Client: My target is an endonuclease from Gordonia. Where does my antibody Fv sit on it?

Target: MAPSLFDNVIKWIRAGYPEGIPASDYPPLLALLTPLLSESEITDVVLGLALEHGTDTPATPERIRDAIHAVTEQSPSEDAIRQVSARLAAAGWPLTDHVKVSE

Starting design: VH: EVQLVESGGGLVQPGGSLRLSCAASGFDFRGSVMNWVRQAPGKGLEWVGQIRIKSDDYTTHYAESVKGRFTISRDDSKNSLYLQMNSLKTEDTAVYYCARVSIFKSSSIDYWGQGTTVTVSS VL: DIVMTQTPLSLSVTPGQPASISCKSSQSLVDSVGTTELNWVLQKPGQSPQRLIYEVSNRDSGVPDRFSGSGSGTDFTLKISRVEAEDVGVYYCMQDKDDITFGQGTKLEIK

Folding the sequences together gives this model.
């Protein structure tokens, strides 16, 4: 299977954030990734993007991992999640609904 | 500074085995997709294979010319990439490069080591 | 496998003159997110390969602006607007949409 979901997620985020991900967008981005990827996959995605594109915070890999864990405990607003979702959808992310699908 | 240093090359007879190593430093090796690329004397570049990261189950891919004979592995705790070469043929004679893909910046090889020479000759 | 075909295989160029290298792929290099996975690699004499251009037209850091890439789908071009002595080497196009394959290489020499 040539492209994996992991690879496609990285490509979609890069397309939606060519300048890099602002710090305020990490919590809603993590919320969008949670139903798609495991916690370790999410950490690798966010860590890799932060190291390559930079963040508002200068960081070693260890400090970025700590920041990711701290951010995953937050509850971003529904509006923040929608704004990030719309940005990724404009970049080609195939989800037409929000990440949280009601049962 | 990004560094990739290959080692383990040498002279080996056809049918023999050899294990190459690549020591990585100056970047997040765990988050990097790693490749082997080779170049026969006076010839062009030929991709050998790839090993993906832990989040992608360390999946490997190989060029048809080496499938079943070569095995790529990695040890993230040692920042090391390996190529086990078995059933070597004279056409495997080449310089072998360790090469990094930073999938978070681009999808292609963005850094190459200096290479290690493998000579398969009777 | 995606086959990459380069032309010409050899160029001899007077310093200060332009050079152009063509690369054609056997399949579209556009991936699932709309990115075209075509790259240019230079190998200078006695050195390891180094990436020059990724995603058709993006120059890597430190690559002079006299290098430019263009193309779409299956047809791609690398141009050097004014060739300099330091540009000698072998140029490869490389796709990474489906595994990795290289063109045959184009040797650039100064005459």
């Amino acid at each position: 299977m040539a492209p994996s979901l992991f690879d496609n997620v990285i490509k979609w985020i890069r397309a939606g954030y060519p300048e890099g991900i602002p710090a305020s967008d990490y919590p809603p981005l993590l919320a969008l990734l949670t139903p798609l990827l495991s916690e370790s996959e999410i950490t690798d995605v966010v860590l890799g993007l932060a190291l390559e594109h930079g963040t508002d915070t200068p960081a070693t890999p260890e400090r970025i991992r700590d920041a990711i864990h701290a951010v995953t405990e937050q509850s971003p607003s529904e509006d923040a999640i929608r704004q990030v979702s719309a940005r990724l959808a404009a970049a080609g992310w195939p989800l037409t609904d929000h990440v949280k699908v009601s049962e | 500074e990004v560094q990739l240093v290959e080692s383990g090359g040498g002279l080996v007879q056809p049918g023999g085995s050899l294990r190459l190593s690549c020591a990585a430093s100056g970047f997040d090796f765990r988050g990097s997709v790693m490749n082997w690329v080779r170049q026969a004397p006076g010839k062009g570049l030929e991709w050998v294979g790839q090993i993906r990261i832990k989040s992608d189950d360390y999946t490997t891919h190989y060029a048809e010319s080496v499938k079943g004979r070569f095995t790529i592995s990695r040890d993230d705790s040692k920042n090391s990439l390996y190529l086990q070469m078995n059933s070597l043929k004279t056409e495997d004679t080449a310089v072998y490069y360790c090469a990094r893909v930073s999938i978070f910046k681009s999808s292609s090889i963005d850094y190459w080591g200096q290479g290690t020479t493998v000579t398969v000759s009777s | 496998d995606i086959v990459m075909t380069q032309t010409p295989l050899s160029l001899s160029v007077t310093p200060g003159q332009p050079a152009s290298i063509s690369c054609k792929s056997s399949q579209s290099l556009v991936d699932s997110v709309g990115t075209t996975e075509l790259n240019w690699v230079l190998q200078k004499p006695g050195q390891s390969p180094q990436r020059l251009i990724y995603e058709v037209s993006n120059r890597d850091s430190g690559v002079p602006d006299r290098f430019s890439g263009s193309g779409s789908g299956t047809d791609f071009t690398l141009k050097i607007s004014r060739v300099e002595a330091e540009d000698v080497g072998v140029y490869y196009c490389m796709q990474d949409k489906d595994d990795i394959t290289f063109g045959q290489g184009t040797k650039l020499e100064i005459k």

Consultant: On a mostly helical surface that includes the N-terminus. Every verdict on binding, like every structure here, is computed rather than measured. Numbering is sequential along each chain, and heavy or light marks the antibody's residues.

Client: Heavy Asp28, in CDR-H1, rests against target Leu51. What does D28T do?

Consultant: Predicted affinity decreases relative to the start. The complex has no reliable placement, so the contacts offer no explanation.

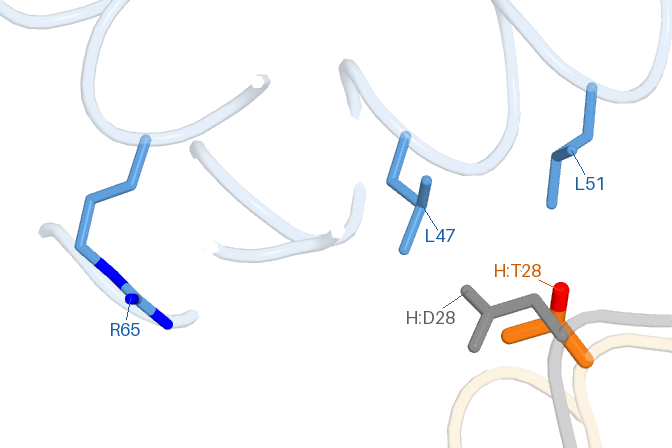
Heavy D28T near target Leu47, Leu51 and Arg65, with the old side chain gray, the new one orange and target residues blue. Throughout, dashed lines are the polar contacts of just the one model drawn; the text follows the consensus of the predictions, so the two can differ.

Client: What about heavy D28I with heavy D56Y? Heavy Asp56, in CDR-H2, hydrogen-bonds to target Ser4 and lies near the similarly charged target Asp7.

Consultant: The pair is predicted to weaken binding. Its geometry is uncertain, and either change could be responsible.

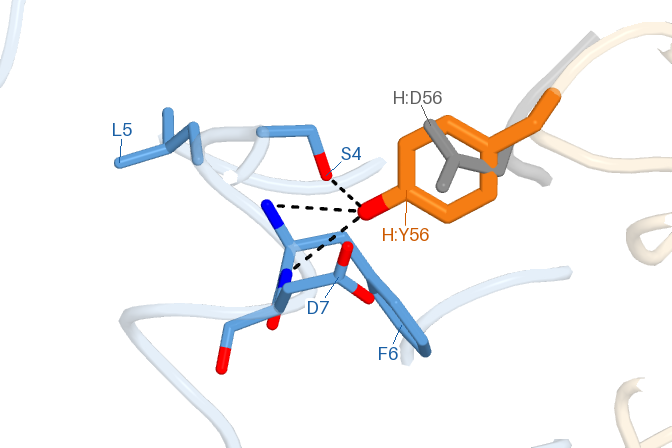
Heavy D56Y beside target Ser4, Phe6 and Asp7.

Client: Heavy Phe104, in CDR-H3, touches target Ile10, Asp44, Val45, Gly48, Leu49 and Glu52. How does F104V fare?

Consultant: The modelled interaction gets weaker. Valine's contacts are unresolved, but it is probably too short to fill the space the ring occupies.

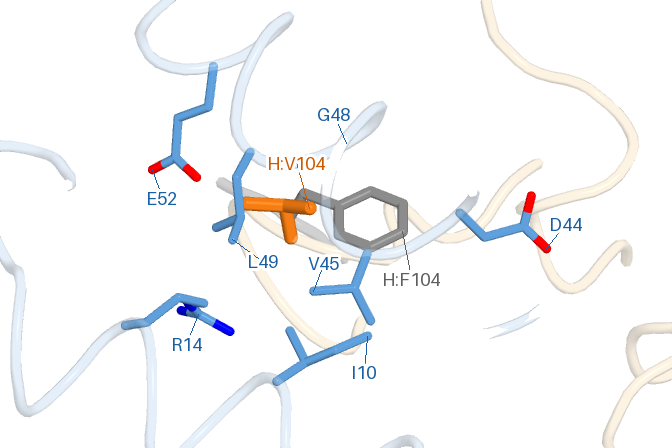
Heavy F104V among target Ile10, Val45, Gly48 and Leu49.

Client: Suppose heavy D28E comes with heavy K105N. The lysine lies against target Glu52 and makes a backbone hydrogen bond with target Arg14.

Consultant: That design is a poorer predicted binder than the start. Without a trustworthy structure, I cannot separate lengthening the acid from losing the lysine.

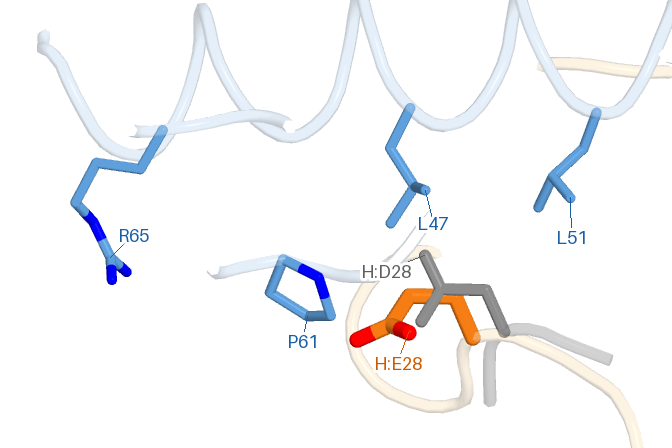
Heavy D28E near target Leu47, Leu51 and Arg65.

Client: Heavy Ser55 touches target Phe6 and Glu41 and hydrogen-bonds to target Asp44. What of heavy S55L with heavy D56S?

Consultant: Predicted affinity decreases. No dependable arrangement emerges, though leucine cannot make serine's side-chain hydrogen bond, which may contribute.

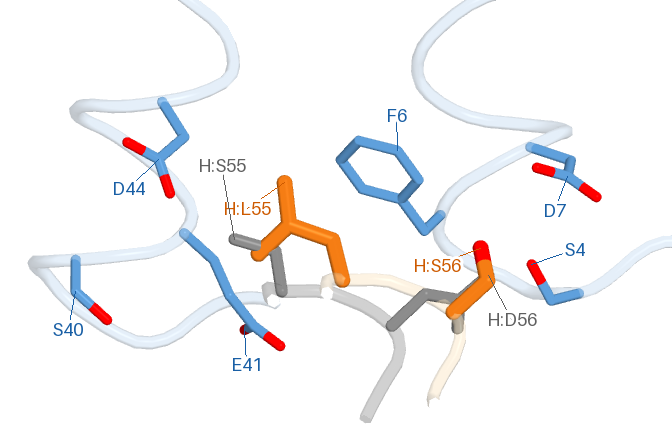
Heavy S55L and D56S with target Ser4, Phe6, Asp7, Glu41 and Asp44.

Client: And heavy K105Y alone, replacing the lysine by target Arg14 and Glu52?

Consultant: It is predicted to weaken binding. Where tyrosine settles is unclear; a flexible, positive side chain may simply suit that glutamate better.

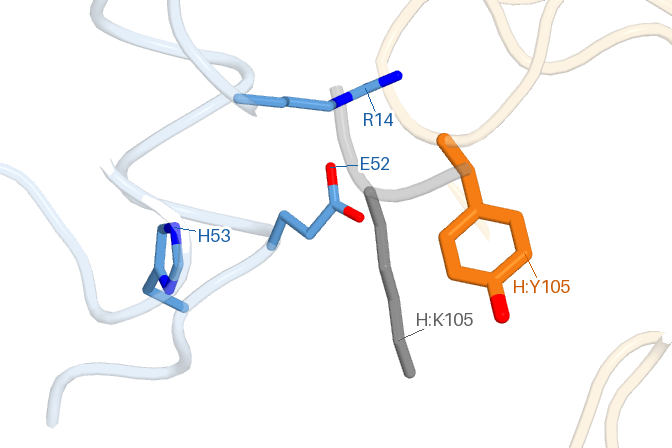
Heavy K105Y beside target Arg14, Glu52 and His53.

Client: Heavy Ile103 leans on target Ile10. What if heavy I103N accompanies K105Y?

Consultant: The modelled interaction gets weaker than the start's, with no well-defined fit. K105Y already loses alone, so this says little about asparagine.

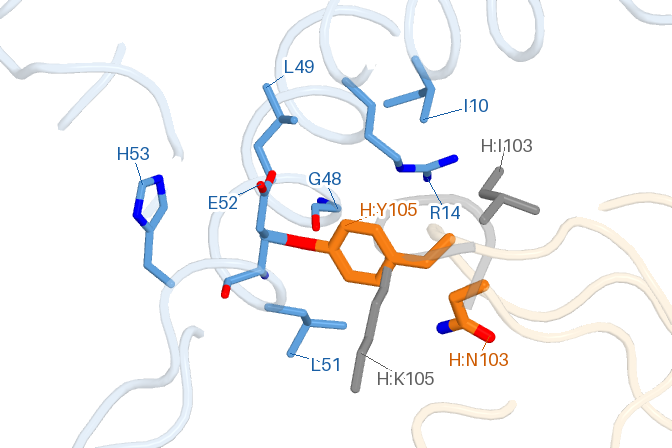
Heavy I103N and K105Y with target Ile10, Arg14 and Glu52.

Client: How about heavy S55R and I103Q, replacing the serine bonded to target Asp44 and the isoleucine on target Ile10?

Consultant: Together they make a poorer predicted binder. The docking is uncertain, but arginine might crowd a small space, and glutamine might suit a nonpolar neighbor badly.

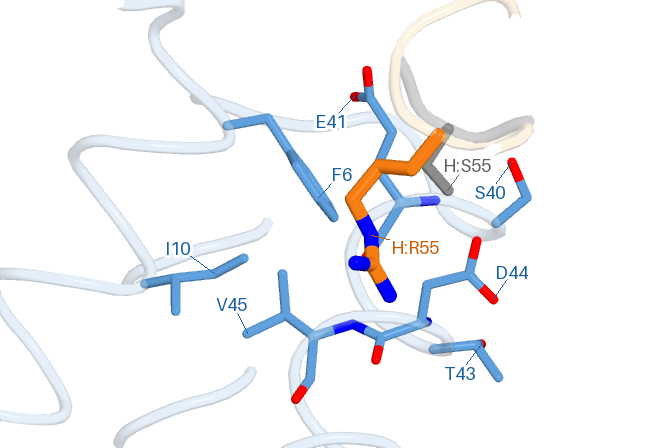
Heavy S55R laid onto the earlier design's pose, near target Phe6, Glu41 and Asp44.

Client: Light Glu55, in CDR-L2, forms a salt bridge with target Arg14. What happens with light E55Y plus heavy I103Y?

Consultant: Predicted affinity decreases, so the start remains the running best. Neither ring can be placed reliably. Losing the charge pair is a plausible cost, although it is not isolated.

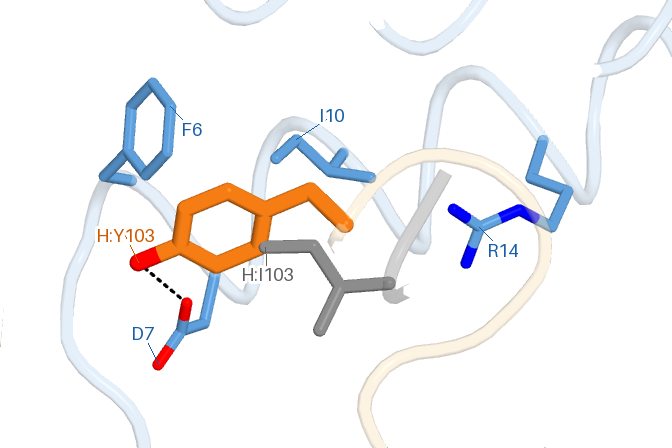
Heavy I103Y near target Phe6, Ile10 and Arg14.

Client: Heavy Arg30, in CDR-H1, sits close to target Arg65, another positive residue. What does R30W do?

Consultant: It is predicted to strengthen binding and becomes the running best. Tryptophan lies against target Asp44, Leu47 and Gly48. It probably relieves repulsion while covering the helix with a broad ring.

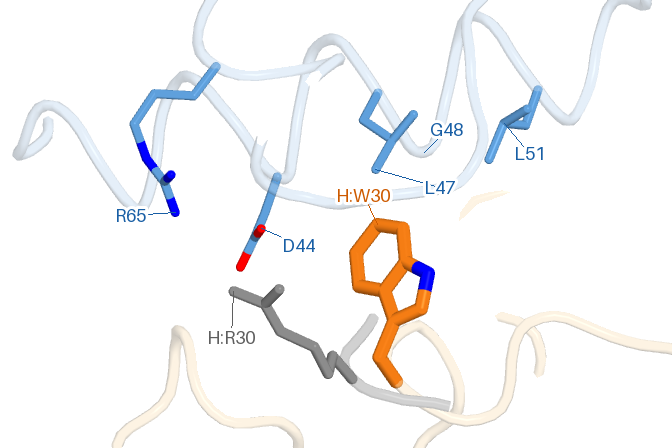
Heavy R30W with target Asp44, Leu47, Gly48 and Arg65.

Client: On that background, what about heavy F104H? The phenylalanine still meets target Ile10, Asp44, Val45, Gly48 and Leu49.

Consultant: The modelled interaction gets far weaker. There is no credible pose to inspect, but histidine is smaller and more polar, likely a poor match for this largely hydrophobic patch.

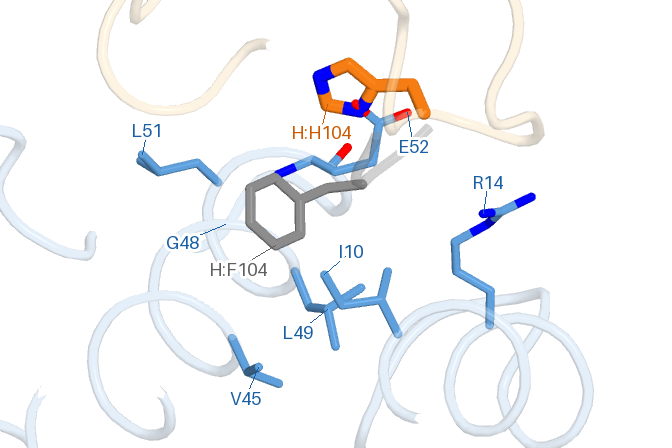
Heavy F104H laid onto the earlier design's pose, among target Ile10, Val45, Gly48 and Leu49.

Client: And heavy W30S, exchanging the ring on target Asp44, Leu47 and Gly48 for serine?

Consultant: Predicted affinity decreases, so tryptophan stays. Serine finds no lasting partner, although heavy Gln50 now touches target Met1. Both serine and tryptophan are neutral, which suggests the ring's packing matters beyond removing a charge.

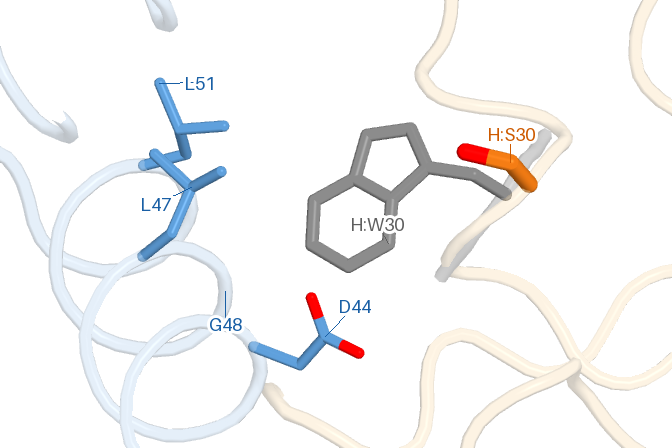
Heavy W30S beside target Asp44, Leu47 and Gly48.

Client: Heavy Ser106 only grazes target Arg14. What if heavy S106R is paired with heavy I103V, at the contact with target Ile10?

Consultant: That is a much poorer predicted binder, and its contacts cannot be read with confidence. Arginine may repel target Arg14, valine may pack less fully, or both.

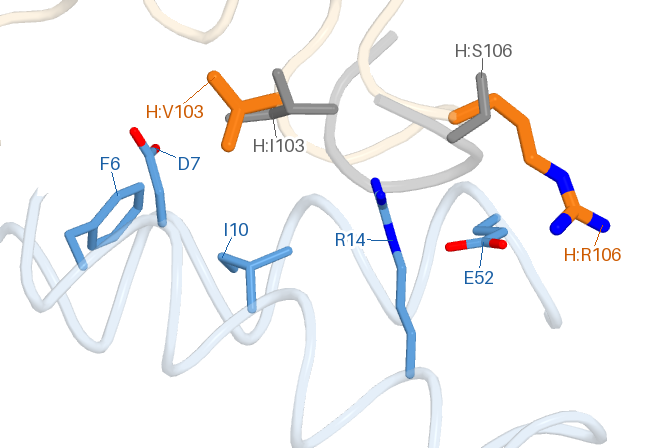
Heavy I103V and S106R with target Ile10, Arg14 and Glu52.

Client: Heavy Ser102 has no consistent target contact in the running best. How does S102N fare?

Consultant: Predicted affinity increases greatly, and the change is carried forward with heavy Trp30. Asparagine hydrogen-bonds to target Glu52. Serine makes such a bond in the starting design, so the longer amide may just reach the acid more dependably.

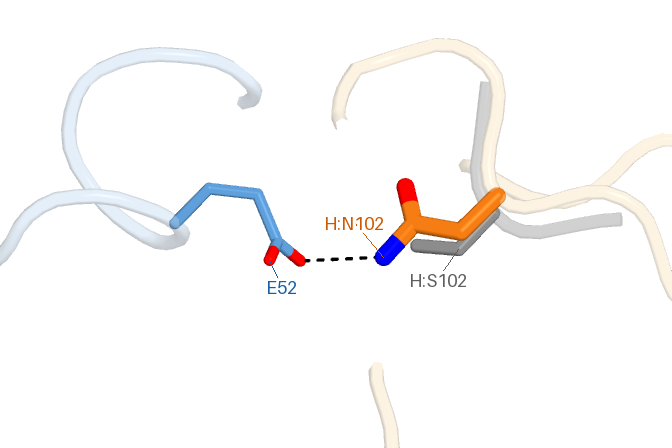
Heavy S102N beside target Glu52.

Client: Light Val33, in CDR-L1, touches target Asn8, Lys11 and Trp12. What about light V33M with heavy F104Y, in the patch around target Val45?

Consultant: They are predicted to weaken binding sharply. Tyrosine keeps phenylalanine's contacts, adds target Glu52 and hydrogen-bonds to the backbone of target Asp44. Methionine keeps target Lys11 and Trp12 but loses Asn8. These contacts do not explain so large a drop; burying a hydroxyl or accommodating methionine could be costly.

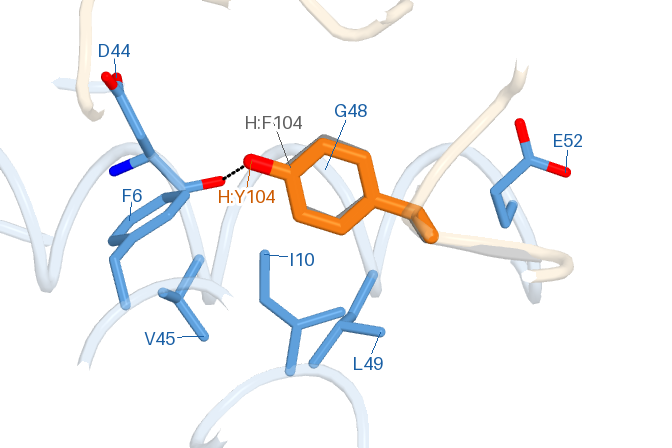
Heavy F104Y among target Ile10, Asp44, Val45, Leu49 and Glu52.

Client: Heavy Arg52, in CDR-H2, makes a salt bridge with target Asp7. What does R52I do?

Consultant: Predicted affinity decreases steeply. The binding mode is left in doubt, but a short, nonpolar side chain cannot pair with aspartate, which probably accounts for the loss.

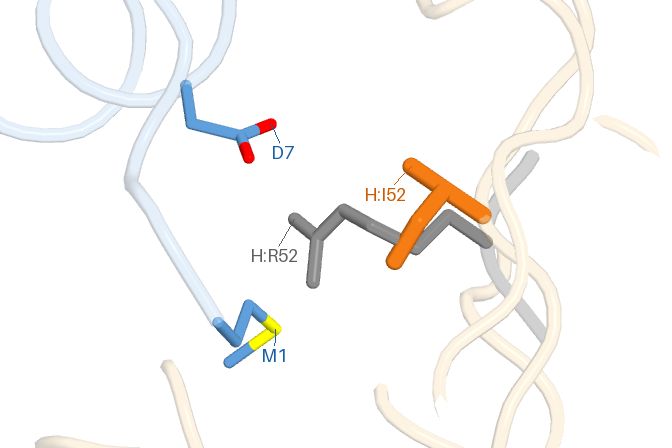
Heavy R52I near target Met1 and Asp7.

Client: What of heavy G31L with heavy D56N? The glycine has no stable contact, while the aspartate still bonds to target Ser4, close to target Asp7.

Consultant: The modelled interaction gets stronger, and both changes join the running best. Leucine meets target Asp44, and asparagine rests on target Phe6 instead of bonding to Ser4.

Neighbors shift too. Heavy Ile53 gains target Asp44 as heavy Trp30 loses it, and heavy Ser55 trades target Phe6 for Ser40. Heavy Ile103 gains target Phe6 but gives up a backbone hydrogen bond with target Arg14. Added packing or reduced repulsion may help, but neither change can be credited alone.

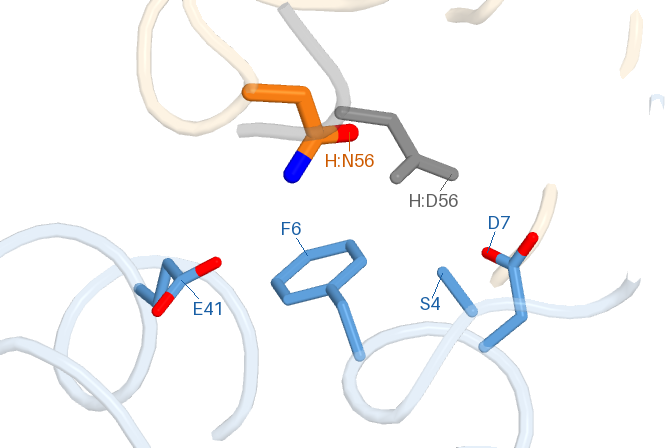
Heavy D56N with target Ser4, Phe6 and Asp7.

Client: Which design is best overall?

Consultant: The one carrying heavy R30W, G31L, D56N and S102N. It is a far better predicted binder than the start, with a confidently modelled interface.

Its sequence: VH: EVQLVESGGGLVQPGGSLRLSCAASGFDFWLSVMNWVRQAPGKGLEWVGQIRIKSNDYTTHYAESVKGRFTISRDDSKNSLYLQMNSLKTEDTAVYYCARVNIFKSSSIDYWGQGTTVTVSS VL: DIVMTQTPLSLSVTPGQPASISCKSSQSLVDSVGTTELNWVLQKPGQSPQRLIYEVSNRDSGVPDRFSGSGSGTDFTLKISRVEAEDVGVYYCMQDKDDITFGQGTKLEIK

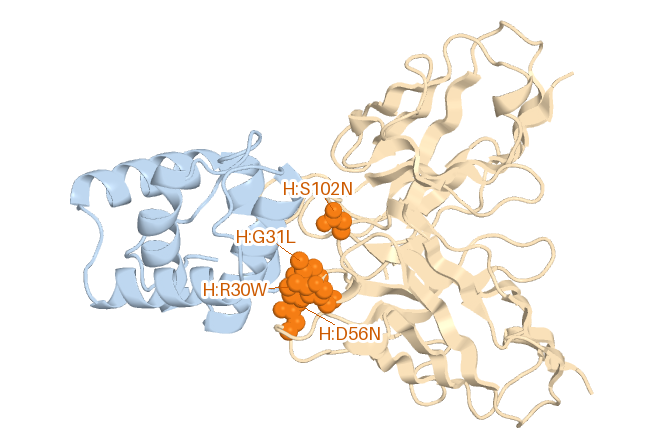
The whole final complex, target pale blue and binder pale orange, with side chains that differ from the start as orange spheres.

Client: So what does this target want from a binder?

Consultant: The predictions favor a hydrophobic center: heavy Phe104 against target Ile10, Val45, Gly48 and Leu49, heavy Ile103 on target Phe6 and Ile10, and broad heavy Trp30 on target Leu47.

Around it, they favor matched polar partners: positive heavy Arg52 for target Asp7, and the amide of heavy Asn102 plus heavy Lys105 at target Glu52. Heavy Leu31 and neutral heavy Asn56 are supported as a pair. The best model also keeps small heavy Ser55 bonded to target Asp44, light Glu55 paired with target Arg14, and light Asp31 and Glu37 paired with target Lys11, though no design isolates these.

The predictions argue against smaller or more polar residues at heavy 104, arginine or serine at heavy 30, threonine at heavy 28, tyrosine at heavy 105, and giving up the salt bridge at heavy 52.